Designing a nanobody against a T9SS C-terminal target domain-containing protein

Our target is a protein from a Bacteroidota bacterium, annotated as containing a type IX secretion system (T9SS) C-terminal target domain. The sequence we use may be just one domain of it.

Here is the target: MEPIIRLLGPQSLAIDMRPPLSPPHPNPTPGRISWDFDAPYTGTVAVWSLTGQRLETASVAGRTRVEIDLQAYPPGLYLLRREDGQVAKVLRE

And here is the starting nanobody: DVQLQASGGGSVQAGGSLRLSCVASQNISDLAAIGWYRQVPGSQRERVALIWEGNPYYAGSVEGRFTISRDNAKNSIYLQMNNLKPEDSAVYYCRAYTVGSYWGQGTQVTVSS

A model of the two together, with the target as the first chain:
């Protein structure tokens, strides 16, 4: 934590306030989901269990959507994470 | 493990109403999601109504007629079923999600024409 200092003066930099992406859909899902992006994205999307295990990673190459199939995993709650910090919760029914 | 006890099923005439209840063994505020599914013999269980992230999600065939609600103090969820139709006849199960999922035992709903 920064102390009370002059960095908060008129020279303070704006913090990146990117809005969250729309949730993946359908959510809840019977297995397959689509996650729409607001701009073309290149990178990975990882699927994580709530126990902290990375279950799979999908590569995305300049696309505005990724499709992921959760049917191989048990019903429950999962997280999708992009490399740039965007996160979404998905209920796999 | 989450244990779920469903009740309130029965027989009604078409156009009638029933209210199903489900009591959970732990605080329902600690569950990721909870709701109702139904099964007609020979078919898979299908979602009827589910509370996920504070929002209800209904099957299209029941929207406007069924209402899911919860009472955290009683560790219970309810399904108010109005304007019942013969196609609503099924065994109704409550289901809870945490890391995994858990089913309650079913309660039969039978709607006569």
């Amino acid at each position: 934590m920064e102390p009370i200092i002059r960095l908060l003066g008129p020279q303070s930099l704006a913090i990146d306030m990117r809005p969250p992406l729309s949730p993946p859909h359908p959510n809840p899902t019977p297995g397959r989901i689509s996650w729409d992006f607001d701009a073309p994205y290149t990178g990975t999307v990882a699927v994580w269990s709530l126990t902290g295990q990375r279950l799979e990673t999908a590569s995305v190459a300049g696309r505005t959507r990724v499709e992921i199939d959760l049917q191989a995993y048990p019903p429950g709650l999962y997280l999708l994470r992009r490399e740039d910090g965007q996160v979404a919760k998905v209920l796999r029914e | 493990d989450v244990q779920l006890q469903a009740s309130g099923g029965g027989s009604v005439q078409a156009g009638g109403s029933l209210r199903l209840s489900c009591v959970a063994s732990q605080n329902i505020s600690d569950l990721a999601a909870i709701g109702w599914y139904r099964q007609v013999p020979g078919s898979q269980r299908e979602r009827v109504a589910l509370i996920w992230e504070g929002n209800p999600y209904y099957a299209g065939s029941v929207e406007g007629r069924f209402t899911i609600s919860r009472d955290n103090a009683k560790n219970s969820i309810y399904l108010q079923m109005n304007n019942l139709k013969p196609e609503d006849s099924a065994v109704y199960y409550c289901r809870a999600y945490t890391v995994g999922s858990y089913w309650g035992q079913g309660t039969q709903v039978t709607v006569s024409s």

We number straight along each chain, with no antibody numbering scheme. The site on the target takes in the strand residues Gly76, Leu77 and Lys89 through Arg92, and the loop residues Asn27, Pro28, Leu50, Thr51, Pro75 and Glu93. Every structure and every effect on binding you will meet is computed, not measured.

At the start, the nanobody's CDR1 rests on the target's Leu77 and Leu91, CDR2 reaches from Pro28 to Lys89, and CDR3 touches Leu50, Thr51, Leu91 and Glu93. From the framework, Tyr37 makes a hydrogen bond and Arg47 a salt bridge to the target's Glu93. Each mutant is built on the best design so far and compared with it, and the mutations are always in the nanobody.

1. We begin in CDR3 with V99Y+G100T. Val99 lies against the target's Leu50 and Thr51, while Gly100 just grazes its Pro75 and Gly76. This mutant is predicted to be a stronger binder than the starting design, so we keep both mutations. Tyr99 and Thr100 have the same partners as before, but the neighboring Thr98 gains a backbone-to-backbone hydrogen bond with the target's Leu77. Perhaps the loop now sits better, though we can't say which mutation is responsible.

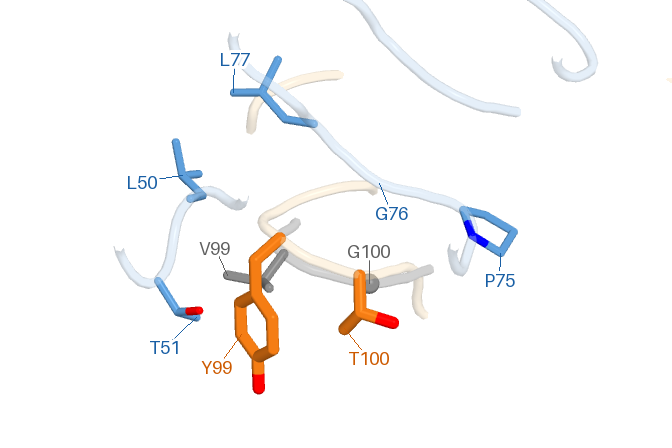
V99Y+G100T beside the target's Leu50, Thr51, Pro75, Gly76 and Leu77, with old side chains in gray, new ones in orange and target residues in blue. Here and below, any dashes link polar atoms that lie close in one sampled model; the text follows the consensus of the predictions, so the two can differ.

2. Now to CDR2, with L50P+E53D. The nanobody's Leu50 touches the target's Pro28, and Glu53 forms a salt bridge with its Lys89. The pair is expected to weaken binding, and we drop it. Asp53 keeps the salt bridge, but Pro50 finds no lasting partner. The proline is the likelier culprit, since it gives up a hydrophobic contact and constrains the backbone.

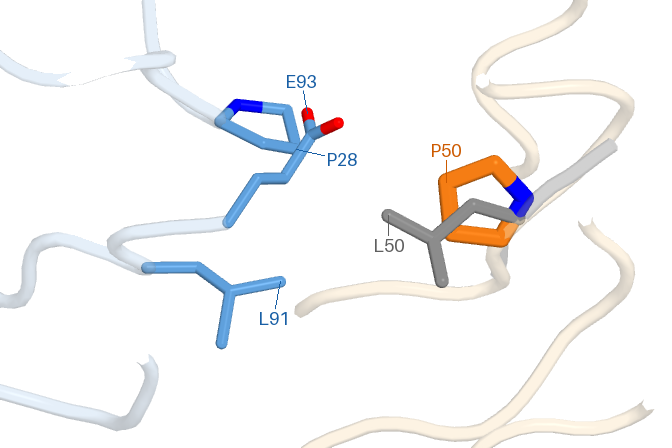
L50P, with the target's Pro28, Leu91 and Glu93.

3. Next comes T98V+T100I. Thr98 makes that backbone bond to the target's Leu77, and Thr100 brushes its Pro75 and Gly76. For affinity, the prediction is a steep decline from the best design so far. The mutant has no reliable placement on the target, so we have no contacts to read. Both mutations trade a hydroxyl for hydrocarbon, which may unsettle the loop.

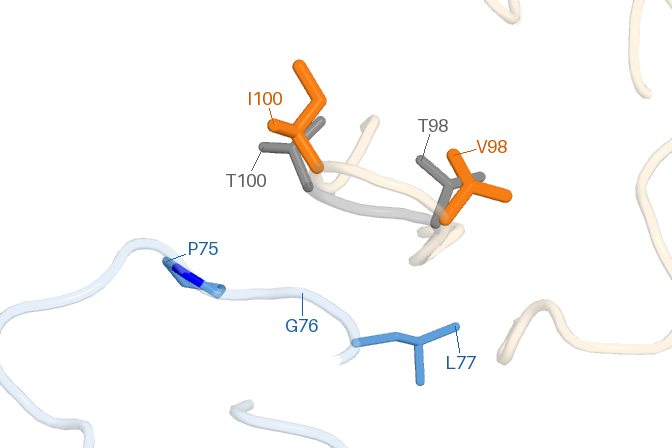
T98V+T100I, with the target's Pro75, Gly76 and Leu77.

4. Consider L50F+T98N, which changes the leucine against the target's Pro28 and the threonine bonded to its Leu77. If tested, it should come out far behind the best design so far, according to the prediction. Again the placement is uncertain. Phenylalanine may be too bulky, or asparagine may shape the backbone differently, and we can't separate the two.

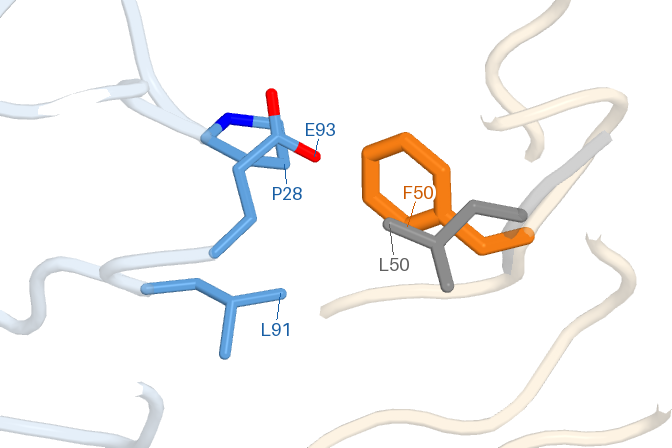
L50F, with the target's Pro28, Leu91 and Glu93.

5. With W52Y+Y97F we change two aromatics. Trp52 hydrogen-bonds to the target's Asn27 and spreads over Pro28, Leu77 and Lys89 through Leu91, while Tyr97 touches its Pro75, Leu91 and Glu93. The predicted consequence is strengthened binding, and we carry both forward. Tyr52 still lies against Asn27, Pro28, Leu77 and Leu91, though without the hydrogen bond here, and Phe97 keeps Leu91 and Glu93. Notice that the contacts shrink, so they don't explain the gain. Smaller side chains may simply fit better around these leucines.

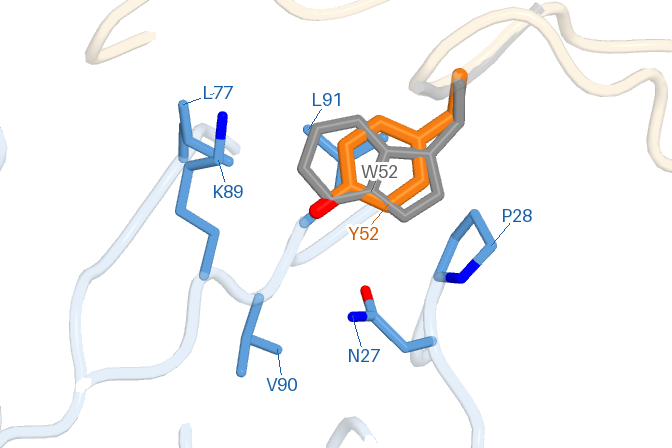
W52Y, with the target's Asn27, Pro28, Leu77, Lys89, Val90 and Leu91.

6. In Y57K+Y99L, we replace the CDR2 tyrosine on the target's Pro28 and the CDR3 tyrosine on its Leu50 and Thr51. We expect this mutant to fall well short of the best design so far in binding. Lys57 only skims Asn27, and Leu99 keeps only the target's Leu50. The nanobody's Ala33 also leaves Leu91, and Thr98 loses its backbone bond. The two rings plausibly help seat the whole interface.

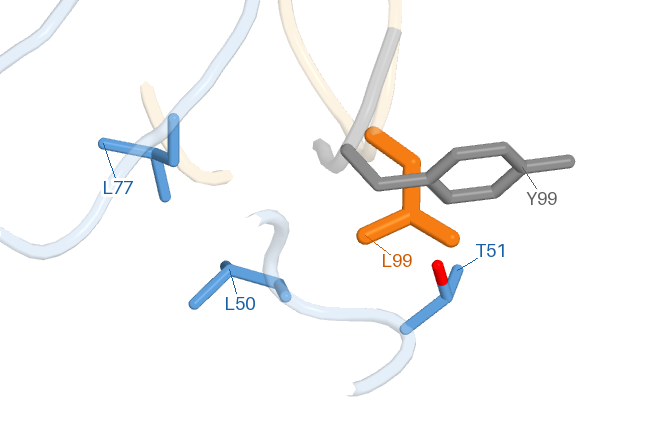
Y99L, with the target's Leu50, Thr51 and Leu77.

7. Take Y52H+F97Y. Tyr52 covers the target's Asn27, Pro28, Leu77 and Leu91, and Phe97 meets its Leu91 and Glu93. This mutant is modelled as a much weaker binder than the best design so far, with no convincing bound position. Earlier designs tolerate Tyr97, so suspicion falls on histidine, which may be too small and polar for this hydrophobic patch.

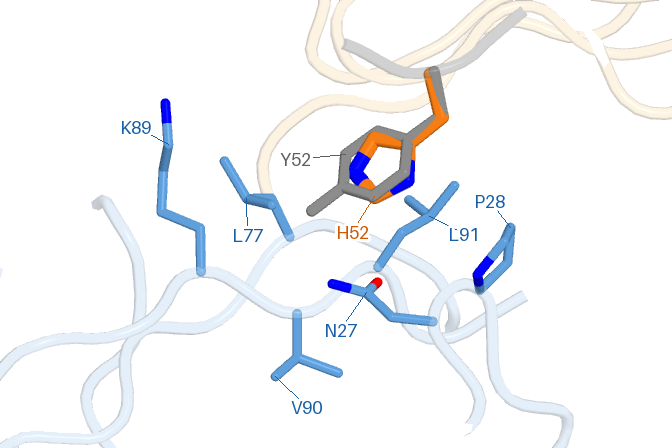
Y52H, with the target's Asn27, Pro28, Leu77, Lys89, Val90 and Leu91.

8. Here is a single mutation, T100R, at a threonine that hardly touches the target's Pro75 and Gly76. It is expected to improve binding, and this mutant becomes the best design so far. Arg100 touches the same residues just as lightly, so its contacts offer no explanation. Elsewhere in this model, Tyr52 hydrogen-bonds to the target's Asn27, while Tyr99 rests mainly on its Thr51.

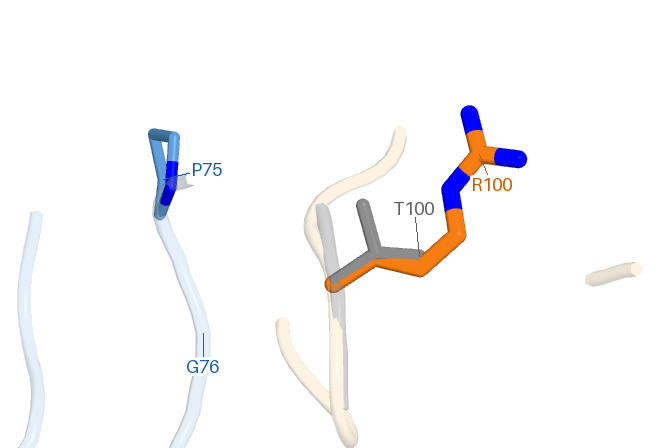
T100R, with the target's Pro75 and Gly76.

9. Y57L+R100G changes the tyrosine on the target's Pro28 and the arginine near its Pro75 and Gly76. The affinity prediction is a sharp drop from the best design so far. Both new residues keep those partners, and Tyr52 gains a hydrogen bond to the backbone of the target's Leu91. However, the nanobody's Ala33 comes off Leu91 and its Leu50 comes off Pro28. Losing the ring or loosening CDR3 with glycine could each shift the fit.

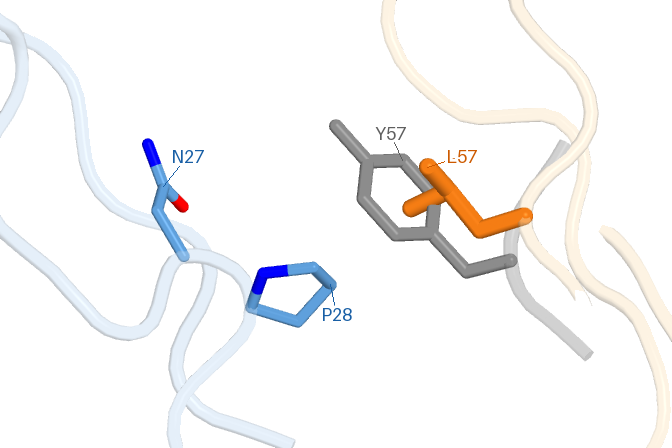
Y57L, with the target's Asn27 and Pro28.

10. We turn to R95P, at the base of CDR3, where Arg95 has only glancing contact with the target's Pro75 and Glu93. In a test, it is predicted to finish behind the best design so far. Pro95 has no consistent contact. Phe97 picks up the target's Pro75 and Gly76, and Tyr52 bonds to the Leu91 backbone, but Ala32 leaves Leu77. Arginine's positive charge near Glu93 may matter more than its light contact suggests.

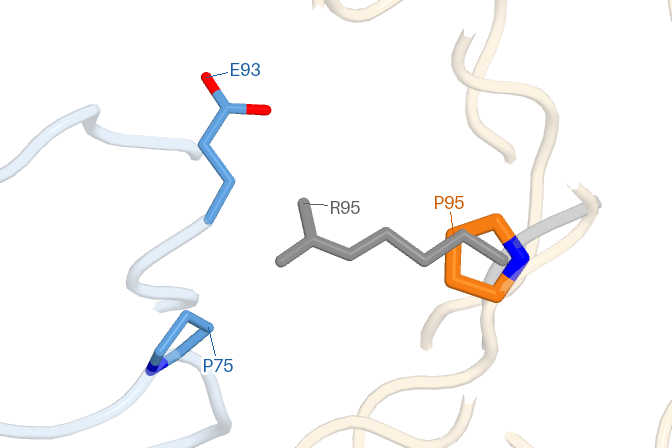
R95P, with the target's Pro75 and Glu93.

11. R95W puts a large aromatic in place of that same arginine beside the target's Pro75 and Glu93. The computed consequence is greatly weakened binding. Trp95 does settle against Pro75, but the interface rearranges. Tyr37 loses its hydrogen bond to Glu93 and meets Pro75, Arg47 presses against Glu93, and Ala32 leaves Leu77. The nanobody's Leu50 moves from Pro28 to Leu91. Bulk probably adds to the cost of the missing charge.

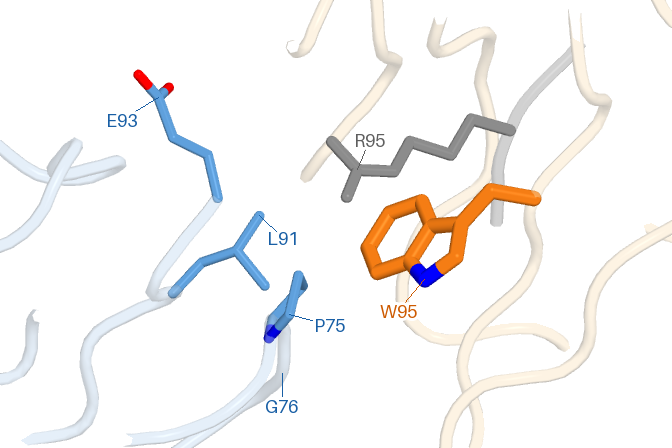
R95W, with the target's Pro75, Gly76, Leu91 and Glu93.

12. Now A33Y+Y99P, where Ala33 of CDR1 sits on the target's Leu91 and Tyr99 on its Thr51. This mutant is expected to fall far short of the best design so far in binding, and it has no trustworthy placement. Tyrosine may not fit in alanine's space, and proline may distort CDR3. Either could be enough.

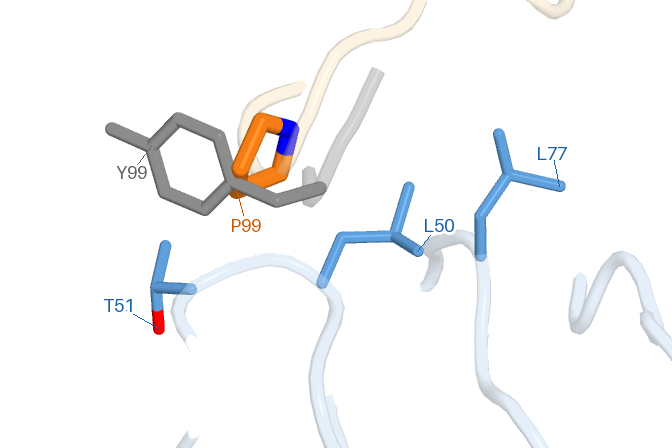
Y99P, with the target's Leu50, Thr51 and Leu77.

13. Next door, A32Y enlarges the alanine that rests on the target's Leu77. The prediction makes this a weaker binder than the best design so far. Tyr32 keeps Leu77 and reaches the target's Leu50 as well, but two hydrogen bonds disappear, Tyr52 to Asn27 and Thr98 to Leu77. The ring seems to win its own contact by displacing others.

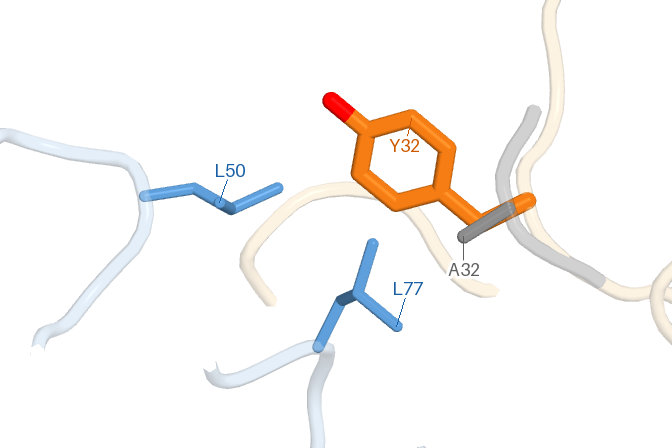
A32Y, with the target's Leu50 and Leu77.

14. In E53Y+Y99T, we change Glu53, by now only brushing the target's Lys89, and Tyr99, which lies on its Thr51. These mutations are expected to weaken binding. Tyr53 lies against Leu77 and Lys89, while Thr99 skims the target's Leu50, Thr51 and the stretch around Pro75. The nanobody's Leu50 and Tyr52 both leave Pro28, which Arg47 now touches. Its Leu50 moves to Leu91, and Ala33 replaces Ala32 on Leu77. The nanobody appears to slide into a poorer fit.

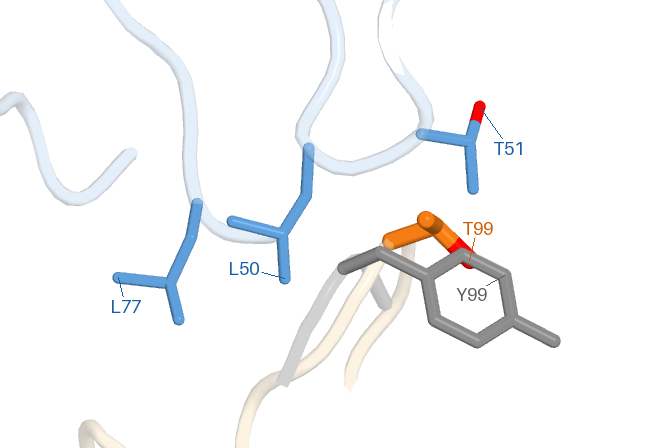
Y99T, with the target's Leu50, Thr51 and Leu77.

15. L50N+R100L changes the leucine on the target's Pro28 and the arginine near its Pro75 and Gly76. Predicted affinity shows a large decline from the best design so far, and no dependable bound position emerges. Asparagine likely makes a poor partner for the proline ring, but losing Arg100 may contribute too.

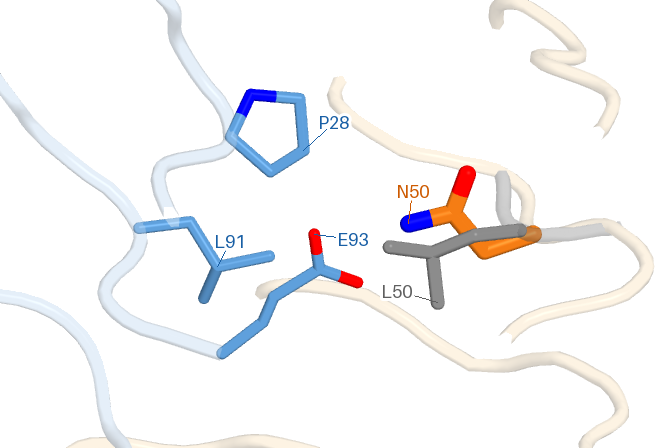
L50N laid onto the earlier design's pose, with the target's Pro28, Leu91 and Glu93.

16. R95Q offers a neutral, polar substitute for the arginine that grazes the target's Pro75 and Glu93. If tested, it is expected to trail the best design so far. Gln95 makes no stable contact, although Phe97 and Ser101 now touch the target's Pro75. All three replacements here remove the charge and lose ground, which supports an electrostatic role for Arg95 without proving it.

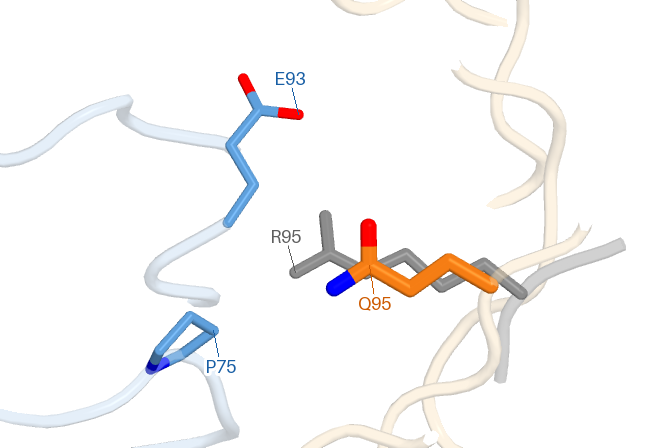
R95Q, with the target's Pro75 and Glu93.

So the best design overall is mutant 8, which carries W52Y+Y97F+V99Y+G100R relative to the start. It is predicted to bind far better than the starting nanobody, with moderate confidence in the modelled interface.

Here is its sequence: DVQLQASGGGSVQAGGSLRLSCVASQNISDLAAIGWYRQVPGSQRERVALIYEGNPYYAGSVEGRFTISRDNAKNSIYLQMNNLKPEDSAVYYCRAFTYRSYWGQGTQVTVSS

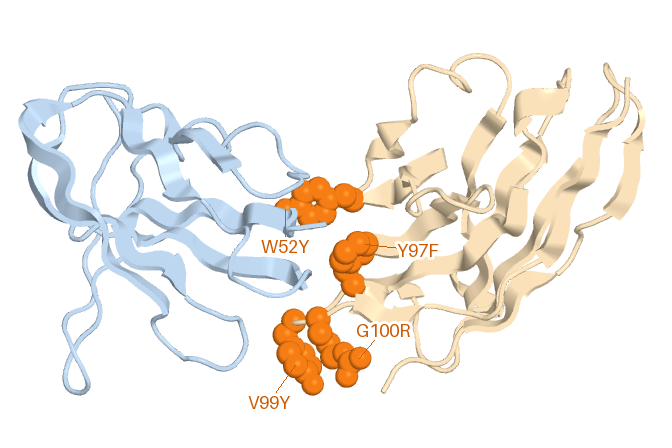
The final complex, with the target in pale blue, the nanobody in pale orange and the side chains that differ from the start as orange spheres.

What does this target want from a binder? The predictions favor close hydrophobic cover of its Pro28, Leu77 and Leu91. On the nanobody, that means small alanines at 32 and 33, leucine at 50, tyrosines at 52 and 57, and phenylalanine at 97. They also favor Tyr99 against the target's Thr51, and Thr98 with its backbone bonded to Leu77. Most of these were changed only in pairs, so their individual shares remain uncertain.

On the polar side, the favored design has Tyr52 bonded to the target's Asn27, and Tyr37 and Arg47 holding its Glu93, although those two framework residues were never varied. Single mutations support arginine at both 95 and 100, despite their light contacts. The predictions argue against bulky rings at 32 or 95, and against prolines at the positions tried. More tentatively, they discourage small polar residues at 50 or 52 and giving up the rings at 57 or 99. Above all, be wary of a new contact that costs you the ones already seating the nanobody.